# Fitting a minibinder to an Arthrobacter core-binding domain

The surface covered by the starting binder is a mostly helical stretch of a core-binding (CB) domain-containing protein from Arthrobacter. It offers leucines, a valine and a phenylalanine, with charged and polar side chains alongside. All structures and outcomes here are computed, and none has been tested in the laboratory.

Target sequence: MDKFTVEEILRTFFTLSAEGKQTATAARYARVLAQLRLYLETDGWIYLTPDRAVLLDLERSFNPEHAFARIFDAEDLLYTLHGFLDPRWLLPGLQDRRTQVSLTSRLVQWLCSRALVDPSWHGGQVREVLAAAQIMRRNRGGAA

Starting binder, 79 residues: MNIDEFLEELKKKPIESKAKALIEYFRRRKNEEELDKLAEHLSEDLKDAGEDEESANKFIKKVKAAYRVIQKEKKKKKQ

This is the structural model for those sequences.
Amino acid sequence: MDKFTVEEILRTFFTLSAEGKQTATAARYARVLAQLRLYLETDGWIYLTPDRAVLLDLERSFNPEHAFARIFDAEDLLYTLHGFLDPRWLLPGLQDRRTQVSLTSRLVQWLCSRALVDPSWHGGQVREVLAAAQIMRRNRGGAA
Amino acid sequence: MNIDEFLEELKKKPIESKAKALIEYFRRRKNEEELDKLAEHLSEDLKDAGEDEESANKFIKKVKAAYRVIQKEKKKKKQ
């Protein structure tokens, strides 16, 4: 338990989130998870320190499949999550996008509630992700 | 484990395990001279497997960069 990988974190969080949900909702959660996996493995490095990017680059030289998720932890995930809400990573379809924004916010809060990240040290980044989520909620339909 | 023994063990590992093995080896080692020997051996293995020189050199740069990152992380852990 001294190191949960991003892969373990995503598996646990999305499994818990989908428990008891209707088929359509669970399918939507699965699409968000697939998009998040794709984001992490293509652009997840952008917001990491150069040192972390070096480790990722080495891992990809051996096994590129899910490299980010297999080698990094909750802090690495936290520092890249706001980029998942950039327009180019938003799912098509209004409901999928709303779910993407909601699940991203819930994931950050879940990381804190499970003590996988310490908000006293990382509170600025937690607020960054939540602010990005709030902006996306305002922009998508205007009014609520 | 000396570098020759490590390299023989590394060859036996599945490709998806080799980066982990390198990282663990670097965590236990702090001899830059052995890094150069390791890099040279890996470069030869890549060329024998059909990789061109440019690809092998890029890989070696990645290995050396990862070594430096691992040494840096070890210093932070000792604080």
């Amino acid at each position: 338990m001294d190191k949960f990988t991003v892969e373990e974190i995503l598996r646990t969080f999305f499994t818990l989130s989908a428990e008891g949900k209707q088929t359509a909702t669970a399918a939507r959660y699965a699409r968000v998870l697939a998009q998040l996996r794709l984001y992490l493995e293509t652009d997840g490095w952008i917001y990491l320190t150069p040192d972390r990017a070096v480790l990722l680059d080495l891992e990809r030289s051996f096994n590129p499949e899910h490299a980010f998720a297999r080698i990094f932890d909750a802090e690495d995930l936290l520092y890249t999550l706001h980029g998942f809400l950039d327009p180019r990573w938003l799912l098509p379809g209004l409901q999928d996008r709303r779910t993407q924004v909601s699940l991203t916010s819930r994931l950050v809060q879940w990381l804190c509630s499970r003590a996988l990240v310490d908000p006293s040290w990382h509170g600025g980044q937690v607020r960054e992700v939540l602010a990005a989520a709030q902006i996306m909620r305002r922009n998508r339909g205007g009014a609520a | 484990m000396n570098i020759d023994e490590f390299l023989e063990e590394l060859k036996k590992k599945p490709i998806e395990s080799k980066a982990k093995a390198l990282i663990e080896y670097f965590r236990r080692r702090k001899n830059e001279e052995e890094l150069d020997k390791l890099a040279e051996h890996l470069s030869e293995d890549l060329k024998d497997a059909g990789e061109d020189e440019e690809s092998a050199n890029k890989f070696i740069k990645k290995v050396k960069a990862a070594y430096r990152v691992i040494q840096k992380e070890k210093k932070k852990k000792k604080q």

The binder engages this surface with helices 2 and 4. Its I15, K18, A19, L22 and F59 gather around target F62, while its A66, V69 and I70 cover the patch formed by target V54, L55 and L58. Binder K62, K72 and E73 form salt bridges with target D57, D51 and R52, respectively.

Each round makes substitutions in the incumbent, the best design so far, and is judged against it. Substitutions always refer to the binder.

## The two contact helices

Round 1. What happens when I70R and E73F are made together in helix 4?

Prediction: Computed affinity falls sharply, and the incumbent stays. Binder I70 rests against target L55, and binder E73 pairs with target R52. The variant cannot be placed reliably, so its contacts are unknown. Putting charge beside a leucine while removing a salt bridge plausibly hurts, but the two effects cannot be separated.

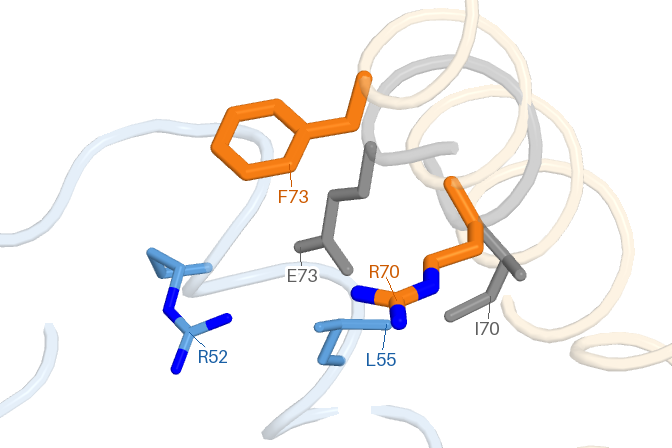
I70R and E73F laid onto the earlier pose near target R52 and L55, with old side chains gray, new ones orange and target residues blue. Each close-up shows one of several predicted models, with close polar atoms joined by dashes; the text counts only contacts that most of the models share.

Round 2. What does I15V do in helix 2?

Prediction: Modelled affinity holds steady, so isoleucine remains. Valine is one carbon smaller but still meets target F62, suggesting that this contact tolerates a modest trim.

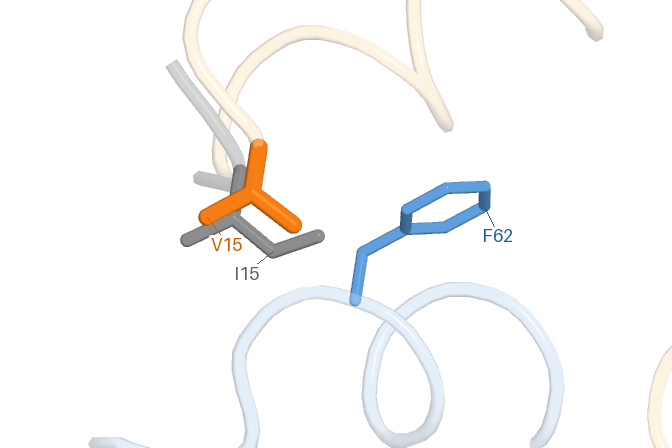
I15V beside target F62.

Round 3. How does I23M, farther along helix 2, fare?

Prediction: There is a predicted gain, and M23 enters the incumbent. The isoleucine has no lasting contact with the target, whereas methionine reaches target L55. Its longer, flexible, unbranched side chain probably bridges a gap to this nonpolar patch.

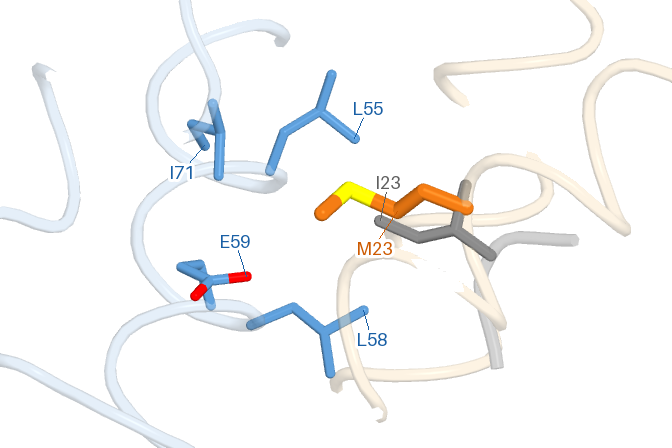
I23M with target L55, L58, E59 and I71.

Round 4. What follows from the charge reversal K20E in helix 2?

Prediction: Expected affinity is essentially unchanged, and lysine stays. Both side chains only graze target E59, perhaps too lightly for their charge to matter in this design.

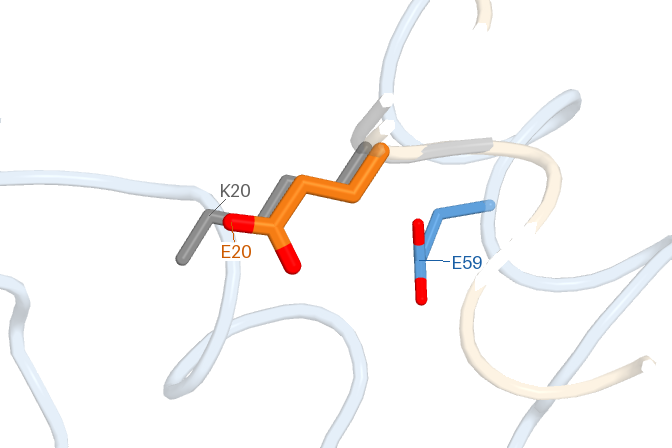
K20E near target E59.

Round 5. What comes of pairing M23V in helix 2 with R68K in helix 4?

Prediction: The pair brings a predicted loss and is dropped. Valine fails to reach target L55 as methionine does, and binder E16 also loses touch with target N63. Neither arginine nor lysine at binder position 68 engages the target consistently. The shorter residue at 23 is the likelier cause, although the round does not isolate it.

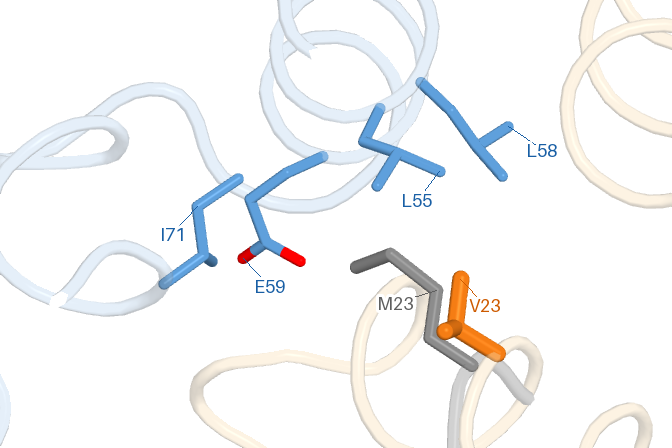
M23V with target L55, L58, E59 and I71.

## The middle of the patch and its rim

Round 6. What is the effect of A19G in helix 2?

Prediction: Predicted affinity rises substantially, and G19 is carried forward. Alanine sits against target L58, E59 and F62, while glycine only brushes E59 and F62. Contacts alone do not explain this, and glycine usually makes a helix less stable. One possibility is that removing the methyl group lets the helix settle more comfortably against the target.

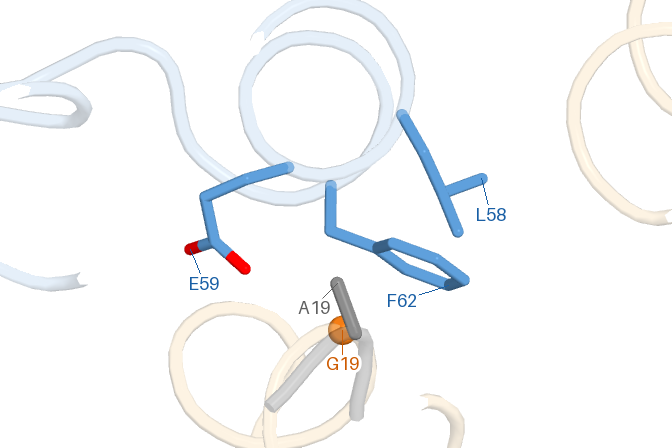
A19G facing target L58, E59 and F62.

Round 7. How does the design respond to V69W in helix 4?

Prediction: A large predicted loss leaves the incumbent in place. Binder V69 nestles among target D51, V54 and L55. With tryptophan, no dependable binding arrangement emerges, so there are no new contacts to compare. The bulky indole ring is probably too much for a space that accommodates valine.

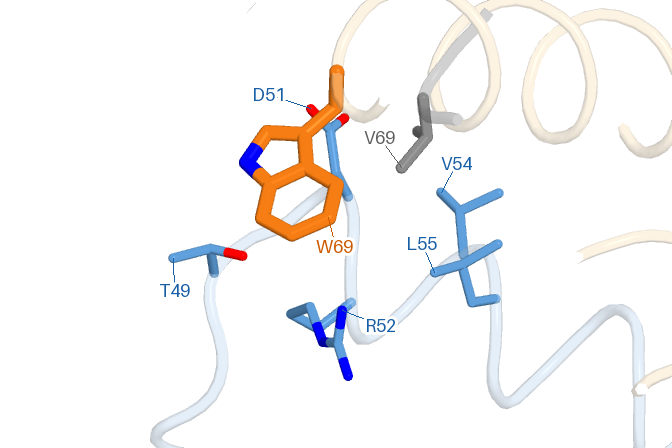
V69W with target D51, V54, L55 and their neighbours.

Round 8. What does E16R change in helix 2?

Prediction: Computed affinity stays about level, and glutamate is retained. Arginine preserves the contact with target N63 and adds a salt bridge to target E65. An ion pair at the rim may bring little benefit because water already solvates both charges well.

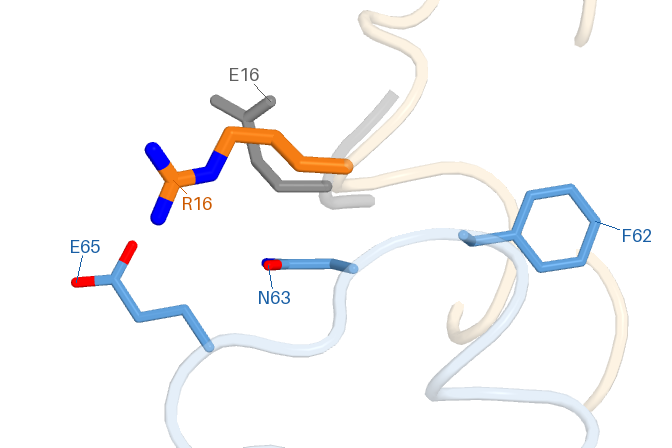
E16R near target F62, N63 and E65.

Round 9. How do G19F in helix 2 and K72H in helix 4 fare together?

Prediction: Modelled affinity falls, and neither is kept. Where glycine makes only light contact, phenylalanine lies against target L55, L58, E59, F62 and I71, and binder F59 newly reaches target L58. However, binder E16, M23 and A66 lose their contacts with target N63, L55 and L58, respectively. Histidine also gives up the lysine's salt bridge with target D51, merely skimming that residue. The ring may displace useful packing, but either substitution could be responsible.

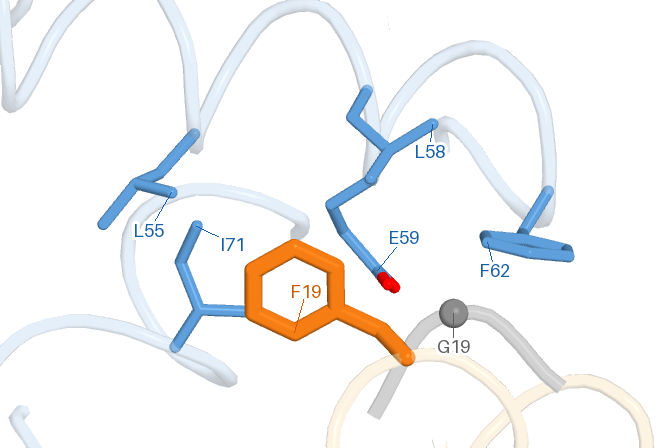
G19F among target L55, L58, E59, F62 and I71.

Round 10. What results from E73Q in helix 4?

Prediction: The result is a predicted loss, so E73 stays. Glutamate forms a salt bridge with target R52, while glutamine makes only glancing contact with target R52 and L55. Because the two side chains are so similar in size, the comparison points to the negative charge as the useful feature.

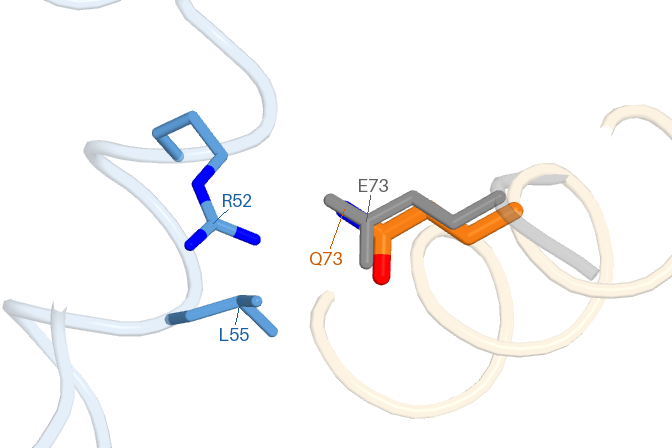
E73Q near target R52 and L55.

Round 11. Where does E16I in helix 2 leave the design?

Prediction: Expected affinity hardly moves, and the incumbent stands. Isoleucine touches target N63 just as glutamate does. This loop contact appears not to need a charged partner.

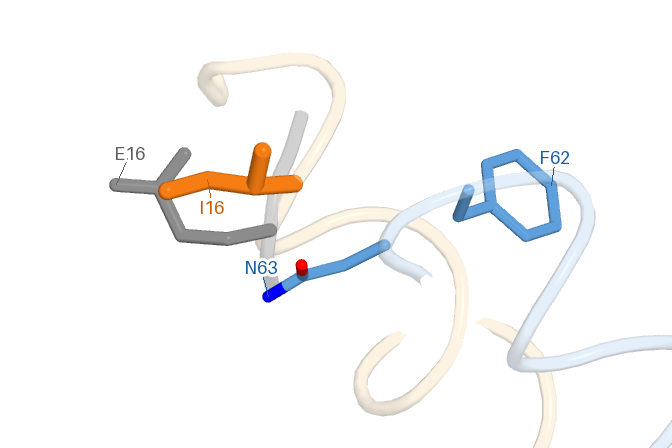
E16I near target F62 and N63.

Round 12. What happens when I15F and K20E are combined in helix 2?

Prediction: Predicted affinity rises, and both join the incumbent. Phenylalanine takes over the isoleucine's contact with target F62, placing one aromatic ring against another. Where lysine only grazes target E59, binder E20 has a backbone hydrogen bond with it and a salt bridge to target R70, though it also brings like charges together near E59. K20E alone is neutral in round 4, but that design still carries A19, so the credit here cannot be assigned to either substitution.

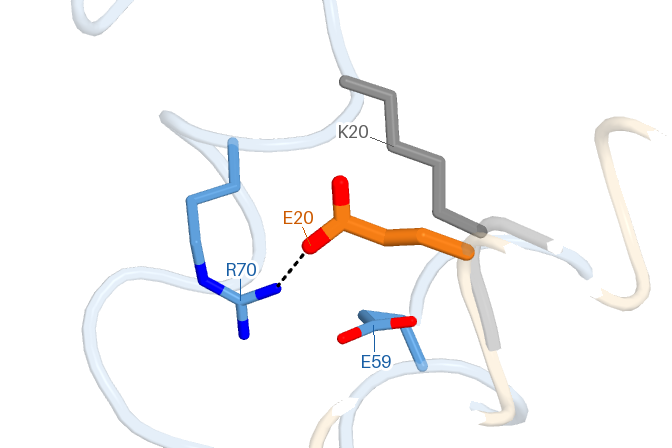
K20E with target E59 and R70.

## Helix 4 and the outlying positions

Round 13. What is the outcome of V63H in helix 4?

Prediction: Computed affinity declines, and valine is kept. Both residues have only marginal contact with target L58, so the contacts offer no explanation. A larger, more polar ring may fit poorly within the binder itself.

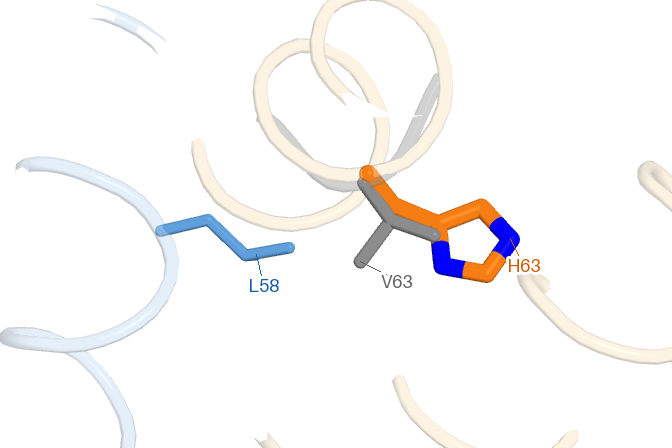
V63H near target L58.

Round 14. What do K76R and K78A do at the end of helix 4?

Prediction: There is no appreciable predicted change, and both lysines remain. Neither position holds a contact with the target before or after, which probably explains why swapping one positive group and removing another matters so little.

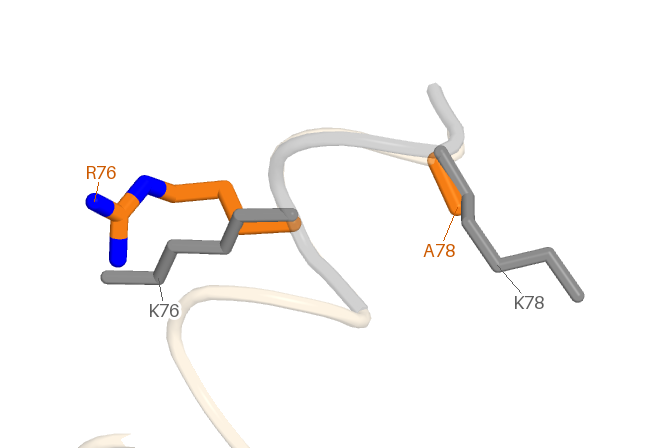
K76R and K78A, with no target residue close enough to draw.

Round 15. How does E40D in helix 3 compare?

Prediction: Modelled affinity is much the same, so the incumbent carries on. The side chain shortens but keeps its charge, and neither version has a stable contact with the target.

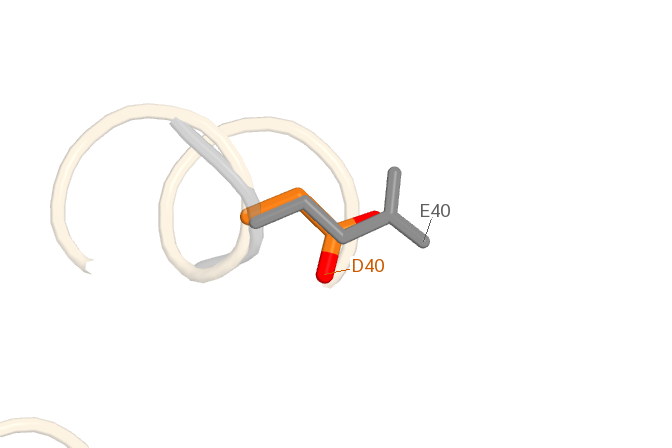
E40D, with no target residue close enough to draw.

Round 16. What follows when K62R and E73F are made in helix 4?

Prediction: A predicted loss rules out the pair. Arginine preserves the lysine's packing and salt bridge with target D57, along with its hydrogen bond to target S61. Phenylalanine leans against target D51, R52 and L55 but cannot replace the glutamate's salt bridge to R52. Round 10 makes that missing charge the likelier cause, although K62R is not tested alone.

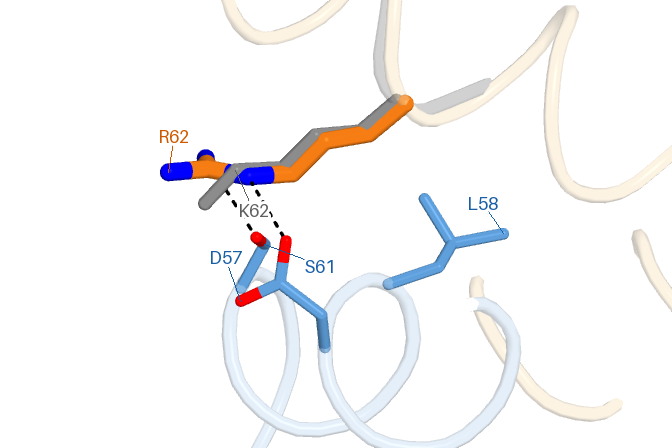
K62R with target D57, L58 and S61.

## Helix 2 and the tail of helix 4

Round 17. What does G19I do in helix 2?

Prediction: Predicted affinity drops steeply, and glycine stays. In place of glycine's light touch on target E59 and F62, isoleucine meets target L58, and the binder shifts. Binder F15 moves from target F62 to L55 and L58, while binder L10 arrives at F62. Binder E16 loses target N63, and the backbone hydrogen bond between binder E20 and target E59 disappears. Together with the alanine and phenylalanine results, this suggests that side chains here interfere with the seating of helix 2, though not simply in proportion to their size.

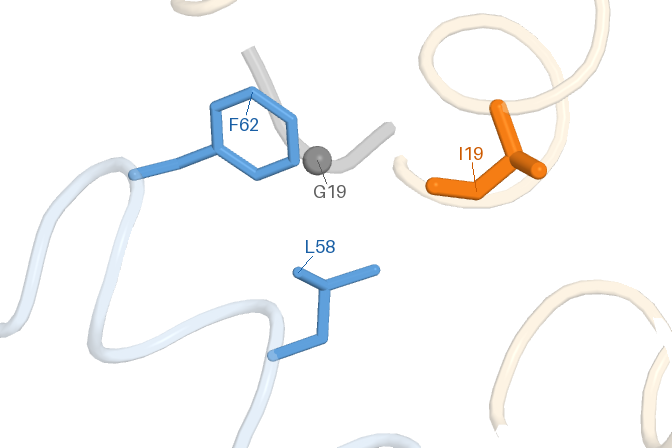
G19I near target L58 and F62, with the old binder laid onto the new pose.

Round 18. What is the effect of K75E near the end of helix 4?

Prediction: Expected affinity remains about where it is, and lysine is retained. Neither residue makes a persistent contact with the target, so the reversed charge seems to have little to act on.

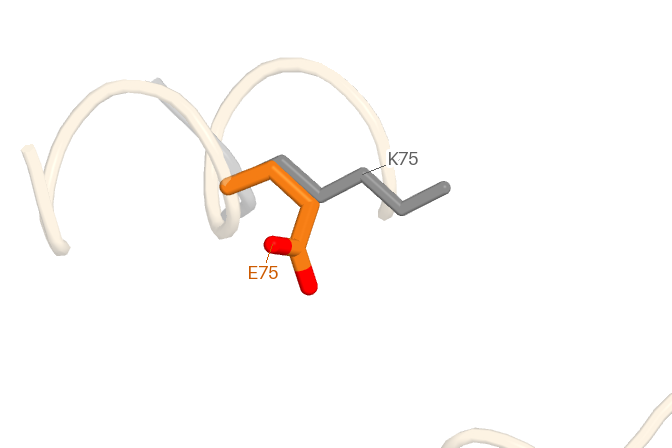
K75E, with no target residue close enough to draw.

Round 19. How does E16D in helix 2 fare?

Prediction: Computed affinity shows no real change, and E16 stays. The shorter aspartate still reaches target N63. As with arginine and isoleucine, the position appears tolerant of different chemistry.

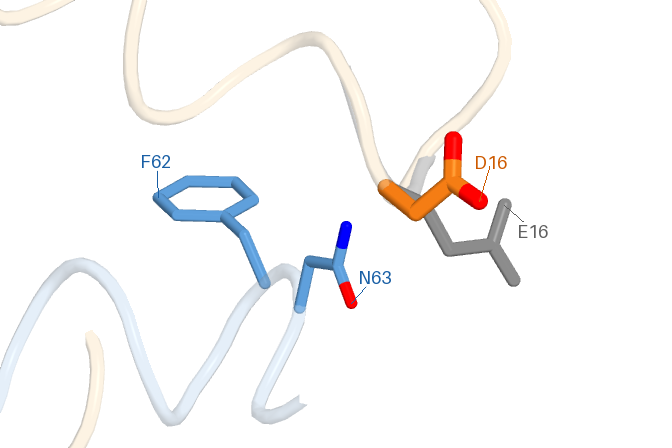
E16D near target F62 and N63.

## What this target wants from a binder

The best design is the incumbent from round 12, carrying I15F, A19G, K20E and I23M. Its predicted affinity is far higher than that of the starting binder, and its interface is modelled with confidence.

Final binder: MNIDEFLEELKKKPFESKGEALMEYFRRRKNEEELDKLAEHLSEDLKDAGEDEESANKFIKKVKAAYRVIQKEKKKKKQ

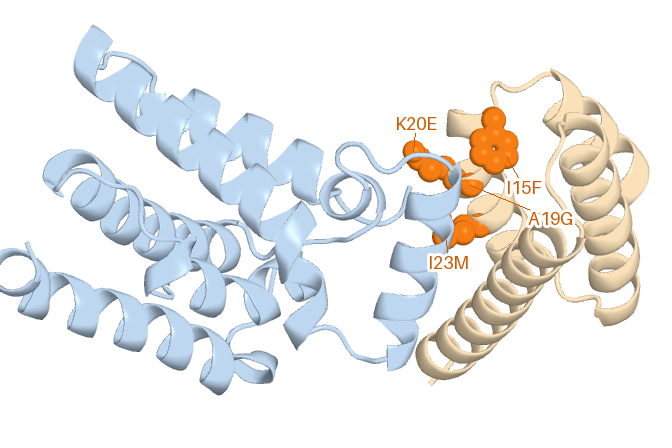
The final complex, with the target pale blue, the binder pale orange and side chains that differ from the start as orange spheres.

The predictions favor a closely fitted nonpolar centre. On binder helix 2, that means glycine at 19 and a long, flexible methionine at 23, which ultimately reaches target L55, E59 and I71. Binder F15, K18, L22 and F59 surround target F62. On helix 4, a compact valine suits binder position 69, while A66 and I70 cover target L58 and L55.

Around this centre, the predictions favor complementary charges. The clearest case is binder E73 opposite target R52. The best design also pairs binder K62 with target D57, K72 with target D51, and E20 with target R70, although their individual contributions are unresolved. Binder position 16 accepts varied side chains, and the substitutions tried at 40, 75, 76 and 78 make little difference.

The changes to avoid, according to these predictions, are added bulk at binder positions 19 and 69, histidine at 63, loss of the negative charge at 73, and probably a short side chain at 23.